An arginine projected from a loop of small ribosomal subunit protein bS16, at a site it shared with other basic residues and with tyrosines on the neighbouring strands. This protein was the target of a 94-residue helical minibinder.

Target sequence: MLKIRLSRVGAKKKPKYRIVVADEQTKRDGKFLEVVGHYNPLIEPAEIKVVKERYNHWLSTGAQPTKSVINLFKRYEKVSRASR

Starting binder: SEEKKEAEKIYKEILAAINEAEYAFEQMEVYDFMFLVDEAAYKLEKIKDKEYKKKLKNEFKEKYKSVKKLSEKSDNEEAKEAVEDLAELIKELQ

Computed backbone of the complex, before any changes:
């Protein structure tokens, strides 16, 4: 089963994340199919960037976003509305 | 005091995040677990109230004990690595 999950990339105590599509059995540092976004909580406001076309494509193939990805996108939607 | 109320609010948010992380670990959602603990620890570092900060550090240690036991019964290598990452994170909170 393909998952859309967060992949940690930041240095120690500097958490940053990529949003990646990978097989659920793929190890943390194993192969992933594509990077579809990133999340940087180290800046104010936190930066969330998603390539929506790629994310939606993988959803249409049956890839399952993790709960953390879903919750992160809810934050992004809220921040986007506040910054209008 | 307003300062105590704000600290208690943040404390409750972080405690909820730590509990959610344990649940994610129980479900072998390892990447959700690590994300939740990373964010909770980052927020914990910003708490100025010494008493609440100490309470949260103790909660991290209790959750470590819980997830460590679960990892020892599992064949999931990513879960075992995540527990080691949590152990290192707890050392950094000192």
């Amino acid at each position: 089963m393909l998952k859309i999950r967060l992949s940690r990339v930041g240095a120690k105590k500097k958490p940053k994340y990529r949003i990646v599509v990978a097989d659920e059995q793929t190890k943390r540092d194993g192969k992933f199919l594509e990077v579809v976004g990133h999340y940087n909580p180290l800046i104010e406001p936190a930066e969330i960037k998603v390539v929506k076309e790629r994310y939606n494509h993988w959803l249409s193939t049956g890839a399952q976003p993790t709960k953390s990805v879903i919750n992160l996108f809810k934050r992004y939607e809220k921040v986007s509305r506040a910054s209008r | 005091s307003e300062e105590k109320k704000e600290a208690e609010k943040i404390y409750k948010e972080i405690l909820a995040a730590i509990n959610e992380a344990e649940y994610a670990f129980e479900q072998m959602e390892v990447y959700d677990f690590m994300f939740l603990v990373d964010e909770a620890a980052y927020k914990l570092e910003k708490i100025k109230d010494k008493e609440y900060k100490k309470k949260l550090k103790n909660e991290f240690k209790e959750k470590y004990k819980s997830v460590k036991k679960l990892s020892e019964k599992s064949d999931n290598e990513e879960a075992k690595e995540a527990v080691e990452d949590l152990a290192e994170l707890i050392k950094e909170l000192q």

Every structure here was predicted, and every statement about binding was inferred from those models without any measurement.

That arginine, target Arg28, initially met Tyr31 in the binder's helix 2, and Glu78 and Asp85 in helix 4. Further along helix 2, Phe35 lay against the target's Tyr17 and Tyr39. Each variant was compared with the working design, meaning the best sequence up to that point.

Replacing binder Asp85 with Trp gave a variant predicted to bind worse. The aspartate had formed a salt bridge with target Arg28, which a neutral indole cannot do. No reliable pose emerged, so the lost charge pair was only a plausible cause.

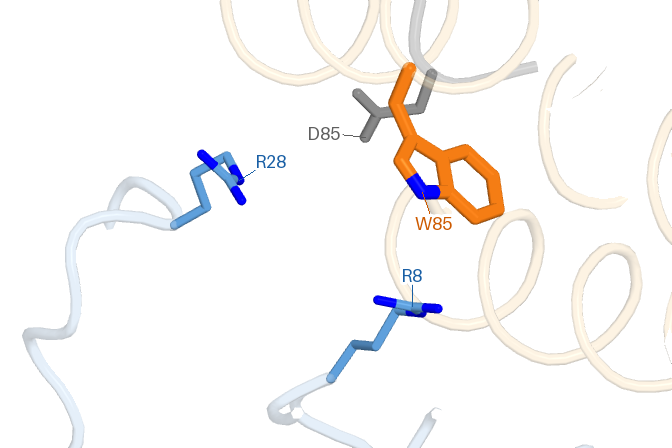
Asp85 to Trp, with the old side chain in gray, the new one in orange, and target Arg8 and Arg28 in blue. In every panel, a dashed line is a polar contact in that particular model; the text follows the consensus of the predictions, so the two can differ.

Asp32 to Thr, in helix 2, was inferior by the score. Asp32 had hydrogen-bonded to target Thr66, Ser68 and the backbone of Lys67. The variant could not be placed with confidence, but a lone hydroxyl was probably a poor substitute for the carboxylate in this polar network.

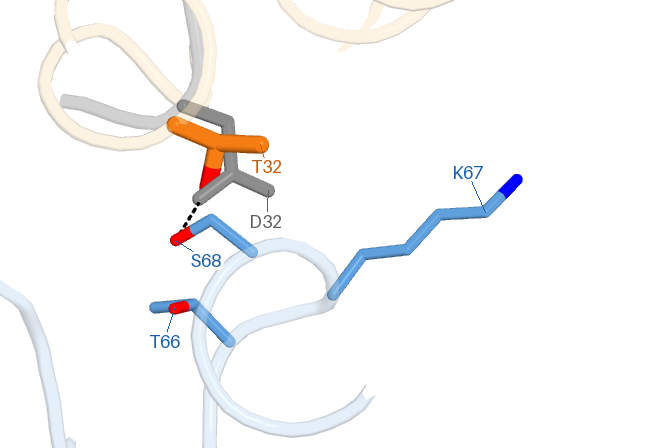
Asp32 to Thr, beside target Thr66, Lys67 and Ser68.

Tyr31 to Asp was predicted to bind better and became the working design. The tyrosine had rested against target Arg5 and Arg28 and hydrogen-bonded to them. The aspartate formed a salt bridge with Arg5, suggesting that an acid suited this basic patch. Nearby, binder Met34 gained contact with Arg28, while Asp32 gave up its bonds to target Thr66 and Lys67.

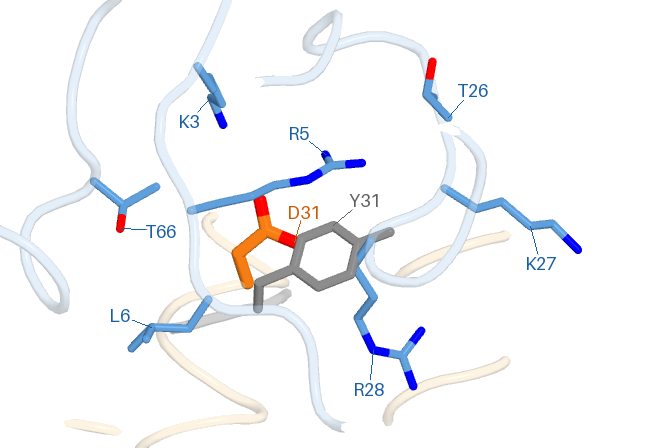
Tyr31 to Asp, among target residues including Arg5, Leu6 and Arg28.

Met34 to Gln, in helix 2, proved inferior by the score. Glutamine still touched target Arg28, and binder Asp38 gained a salt bridge to that residue. However, binder Glu29 lost its salt bridge to target Lys3, and Glu78 its bond to the Arg28 backbone. These losses may have outweighed the gain.

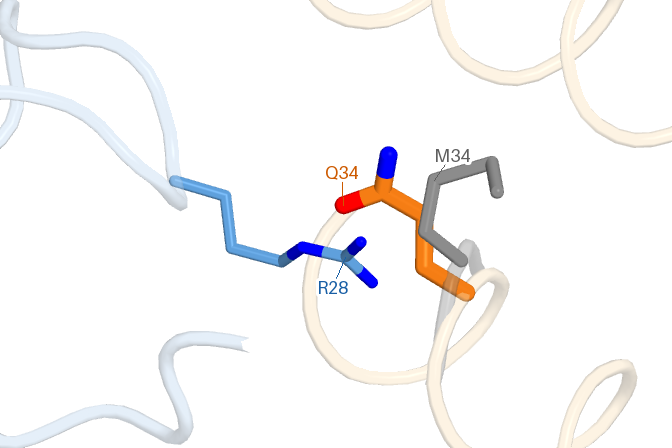
Met34 to Gln, next to target Arg28.

Phe35 to Ala was superior by the score and was carried forward. The ring had contacted target Leu6, Tyr17, Tyr39 and Ser68. With alanine the binder shifted, keeping contact with both tyrosines and adding a backbone hydrogen bond to Tyr17. Binder Tyr23, Glu29 and Asp31 now met target Lys67, Thr66 and Ser7 respectively, although the salt bridge to Arg5 was among the contacts lost. Removing bulk apparently let helix 2 sit more favorably.

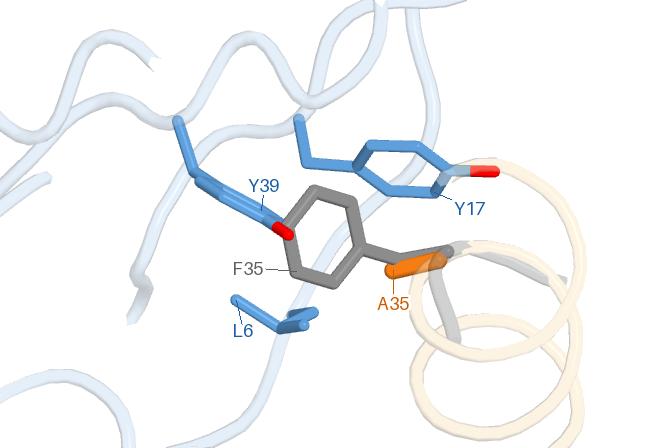
Phe35 to Ala, with the old binder laid onto the new pose near target Leu6, Tyr17 and Tyr39.

With Ala35 to Val, the design was predicted to bind far worse. No dependable pose remained. Valine branches right next to the backbone, and it may not have fitted where alanine's methyl group met target Tyr17 and Tyr39.

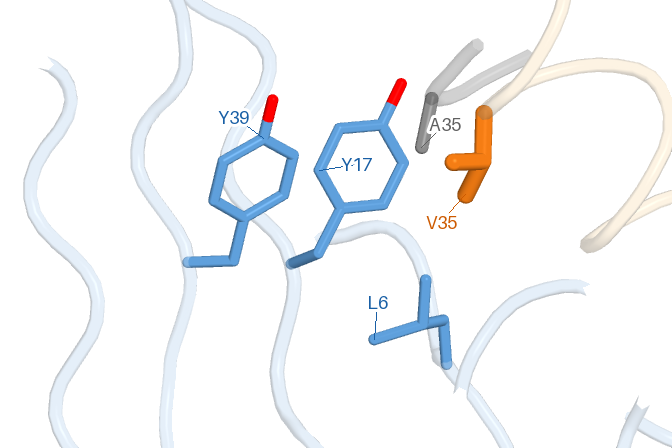
Ala35 to Val, facing target Leu6, Tyr17 and Tyr39.

Asp31 to Trp was far inferior by the score. In the working design, Asp31 lay against target Ser7, Arg8 and Arg28, hydrogen-bonding to the Arg8 backbone and pairing with the charge of Arg28. The variant's placement was uncertain, but the result agreed with the earlier tyrosine comparison: this position seemed to prefer a small acid to an aromatic ring.

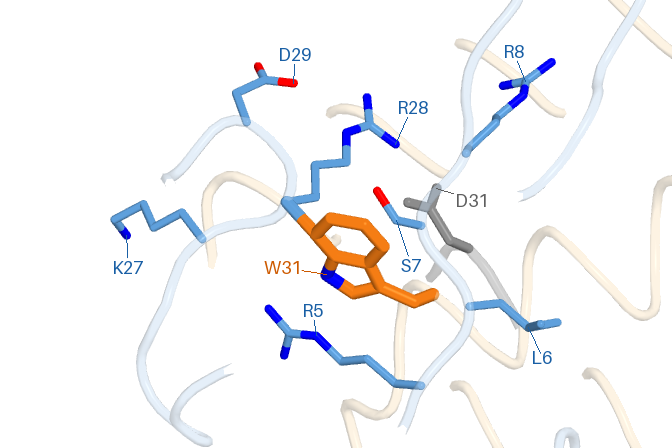
Asp31 to Trp, with target residues including Arg5, Ser7, Arg8 and Arg28.

Val37 to Leu, in helix 2, was predicted to bind better and joined the working design. Neither side chain made steady contact with the target, so the interface did not explain the gain. Leucine generally favors helices more than valine does, and it might have steadied the binder itself.

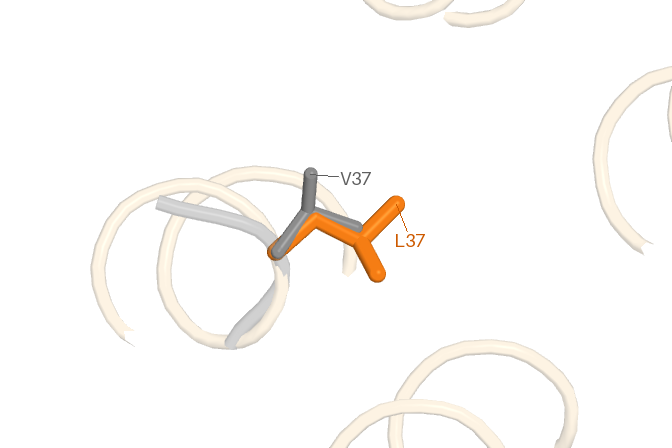
Val37 to Leu, with no target residue near enough to be drawn.

Tyr23 to Phe, in helix 1, left predicted binding about the same, and tyrosine was retained. Either ring leaned on target Lys67, whose long hydrocarbon stem can pack against an aromatic face. The hydroxyl therefore appeared to contribute little.

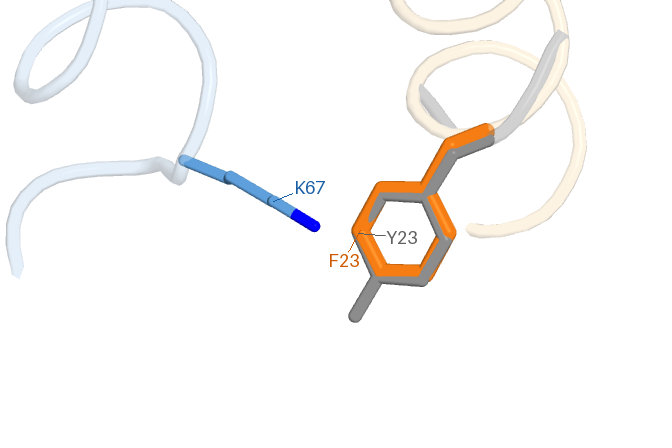
Tyr23 to Phe, alongside target Lys67.

The score placed Ala35 to Ile far below the working design. Alanine's fit against target Tyr17 and Tyr39 gave way to a complex with no trustworthy arrangement. Isoleucine is branched like valine and larger still, so crowding was again a likely cause.

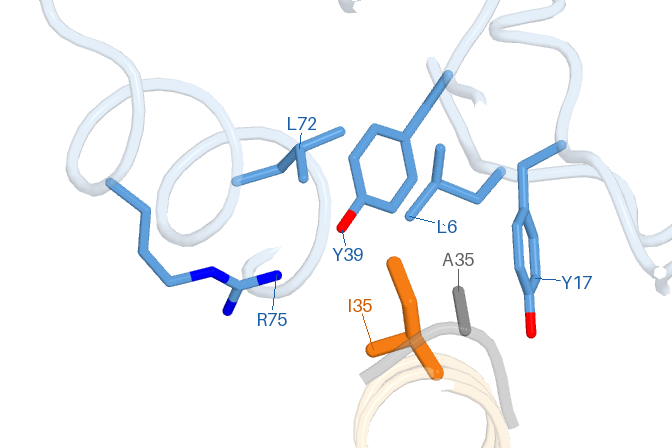
Ala35 to Ile, near target Leu6, Tyr17, Tyr39, Leu72 and Arg75.

Glu29 to Trp, in a binder loop, was predicted to bind much worse. Tryptophan still touched target Lys3 and Thr66, but could not keep glutamate's salt bridge to Lys3. Binder Tyr23 also lost contact with target Lys67, and Ala35 with target Tyr39. Both the missing charge and the added bulk may have mattered.

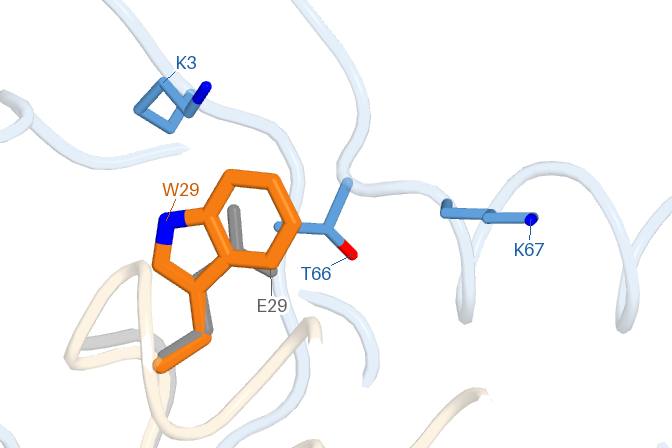
Glu29 to Trp, beside target Lys3, Thr66 and Lys67.

Asp32 to Tyr produced a variant far inferior by the score. The aspartate had been hydrogen-bonded to target Thr66 and the Leu6 backbone. Tyrosine instead lay against target Ser68, Asn71 and Leu72, with a backbone hydrogen bond to Ser68, and binder Glu29 lost its hold on target Lys3 and Thr66. The ring seemed to rearrange the local contacts without compensating for those it displaced.

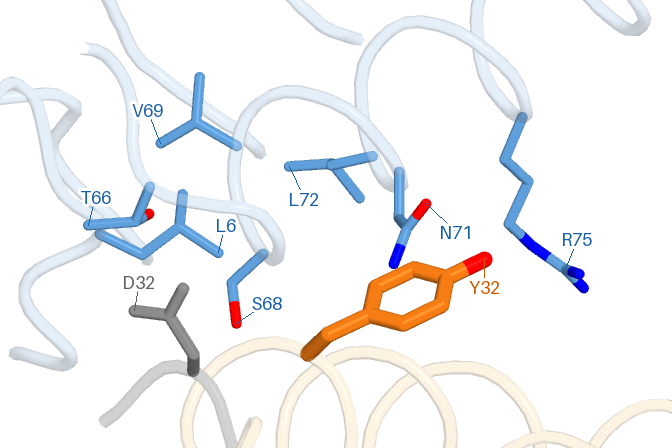
Asp32 to Tyr, among target residues including Thr66, Ser68, Asn71 and Leu72.

Predicted binding fell steeply with Ala35 to Arg, and no convincing pose was obtained. A long, charged side chain was probably hard to accommodate where alanine had sat close against the target's tyrosines, particularly on an already basic surface.

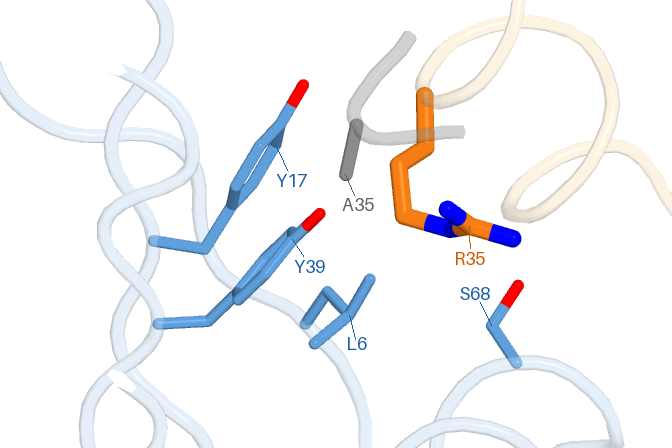
Ala35 to Arg, with target Leu6, Tyr17, Tyr39 and Ser68.

Asp32 to Glu was predicted to bind far worse, and its position on the target was unresolved. This replacement kept the charge and added just one methylene group. Charge alone thus appeared insufficient, and the bonds to target Leu6 and Thr66 probably depended on aspartate's exact reach.

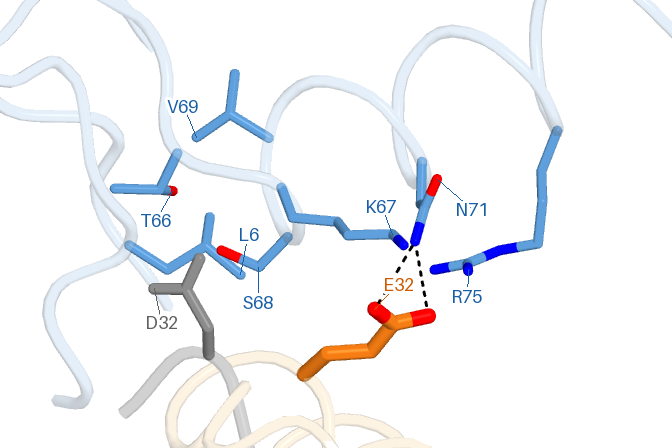
Asp32 to Glu, near target residues including Leu6, Thr66 and Ser68.

In helix 1, Glu20 to Gln was far inferior by the score. Glutamate had packed against target Asn71, whereas glutamine only grazed Asn71 and Lys67. Removing a negative charge near that lysine may have weakened attraction, but the small change in contacts did not account for so large a drop.

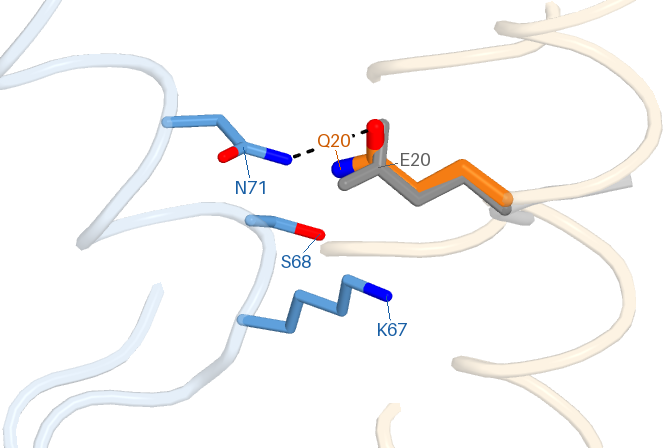
Glu20 to Gln, opposite target Lys67, Ser68 and Asn71.

Asp85 to Val was predicted to bind worse. The salt bridge to target Arg28 disappeared and valine found no lasting partner, although binder Met34 gained contact with target Arg8. Taken with the tryptophan variant, this suggested that the acid was what mattered at position 85.

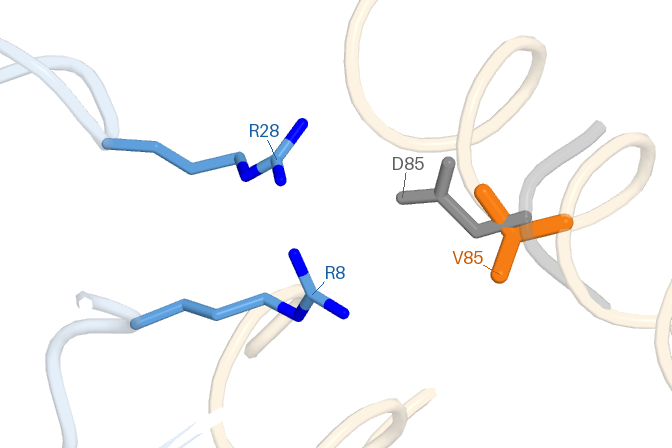
Asp85 to Val, with target Arg8 and Arg28.

Ala35 to Met was much inferior by the score. Methionine packed against target Leu6, Tyr17 and Tyr39, but the backbone hydrogen bond to Tyr17 was gone. So were the contacts that binder Tyr23, Glu29 and Asp31 had gained when alanine arrived. Even a flexible side chain apparently prevented that seating.

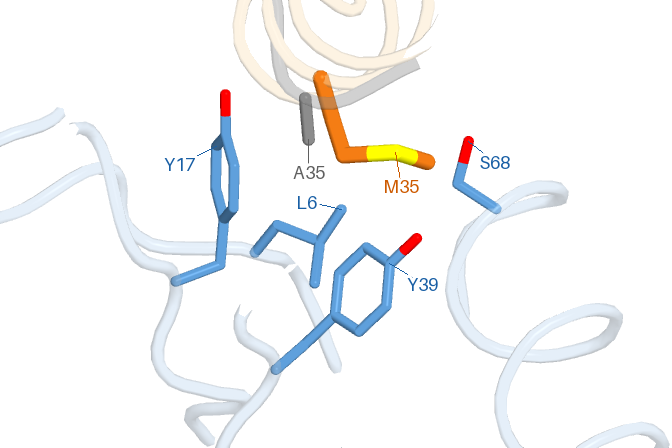
Ala35 to Met, facing target Leu6, Tyr17, Tyr39 and Ser68.

For Ala82 to Leu, in helix 4, predicted binding was far worse. Alanine had only brushed target Arg28, and leucine made no consistent target contact, while binder Met34 and Asp38 gained contacts with target Arg8. These changes did not explain the loss, though the larger side chain may have disturbed packing between the binder's helices.

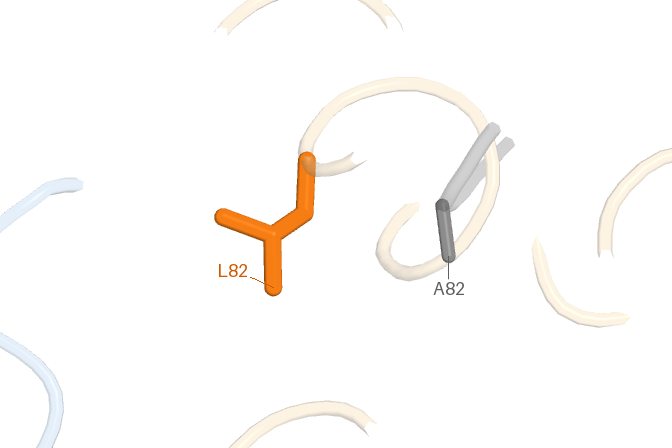
Ala82 to Leu, with the old binder laid onto the new pose and no target residue close enough to be drawn.

The best design overall carried Tyr31 to Asp, Phe35 to Ala and Val37 to Leu. It was predicted to bind far better than the start, with a confidently modelled interface.

Final sequence: SEEKKEAEKIYKEILAAINEAEYAFEQMEVDDFMALLDEAAYKLEKIKDKEYKKKLKNEFKEKYKSVKKLSEKSDNEEAKEAVEDLAELIKELQ

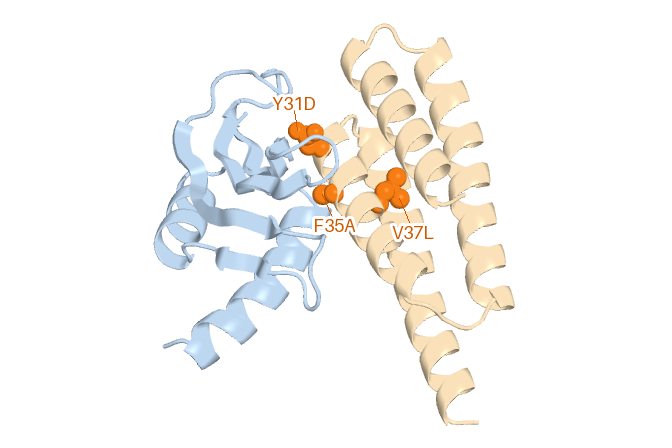
The whole final complex, with the target in pale blue, the binder in pale orange and the side chains that differ from the start as orange spheres.

The predictions favored a binder that brought helix 2 against the target with small side chains: alanine at 35 against target Tyr17 and Tyr39, aspartate at 31 beside target Arg8 and Arg28, and aspartate at 32 bonded to target Leu6 and Thr66. Binder Asp38, Glu39 and Tyr42 extended this face but were never varied, and leucine was preferred to valine at 37 despite making no steady contact.

Around that centre, the models favored acids on the binder, with Glu29 paired to target Lys3, Asp85 to target Arg28, and Glu20 near target Asn71 and Lys67. Either tyrosine or phenylalanine served at 23. The changes they disfavored were side chains larger than alanine at 35, aromatic rings at 29, 31 or 32, leucine at 82, glutamine at 34, neutral replacements for these acids, and even the lengthening of Asp32 to glutamate.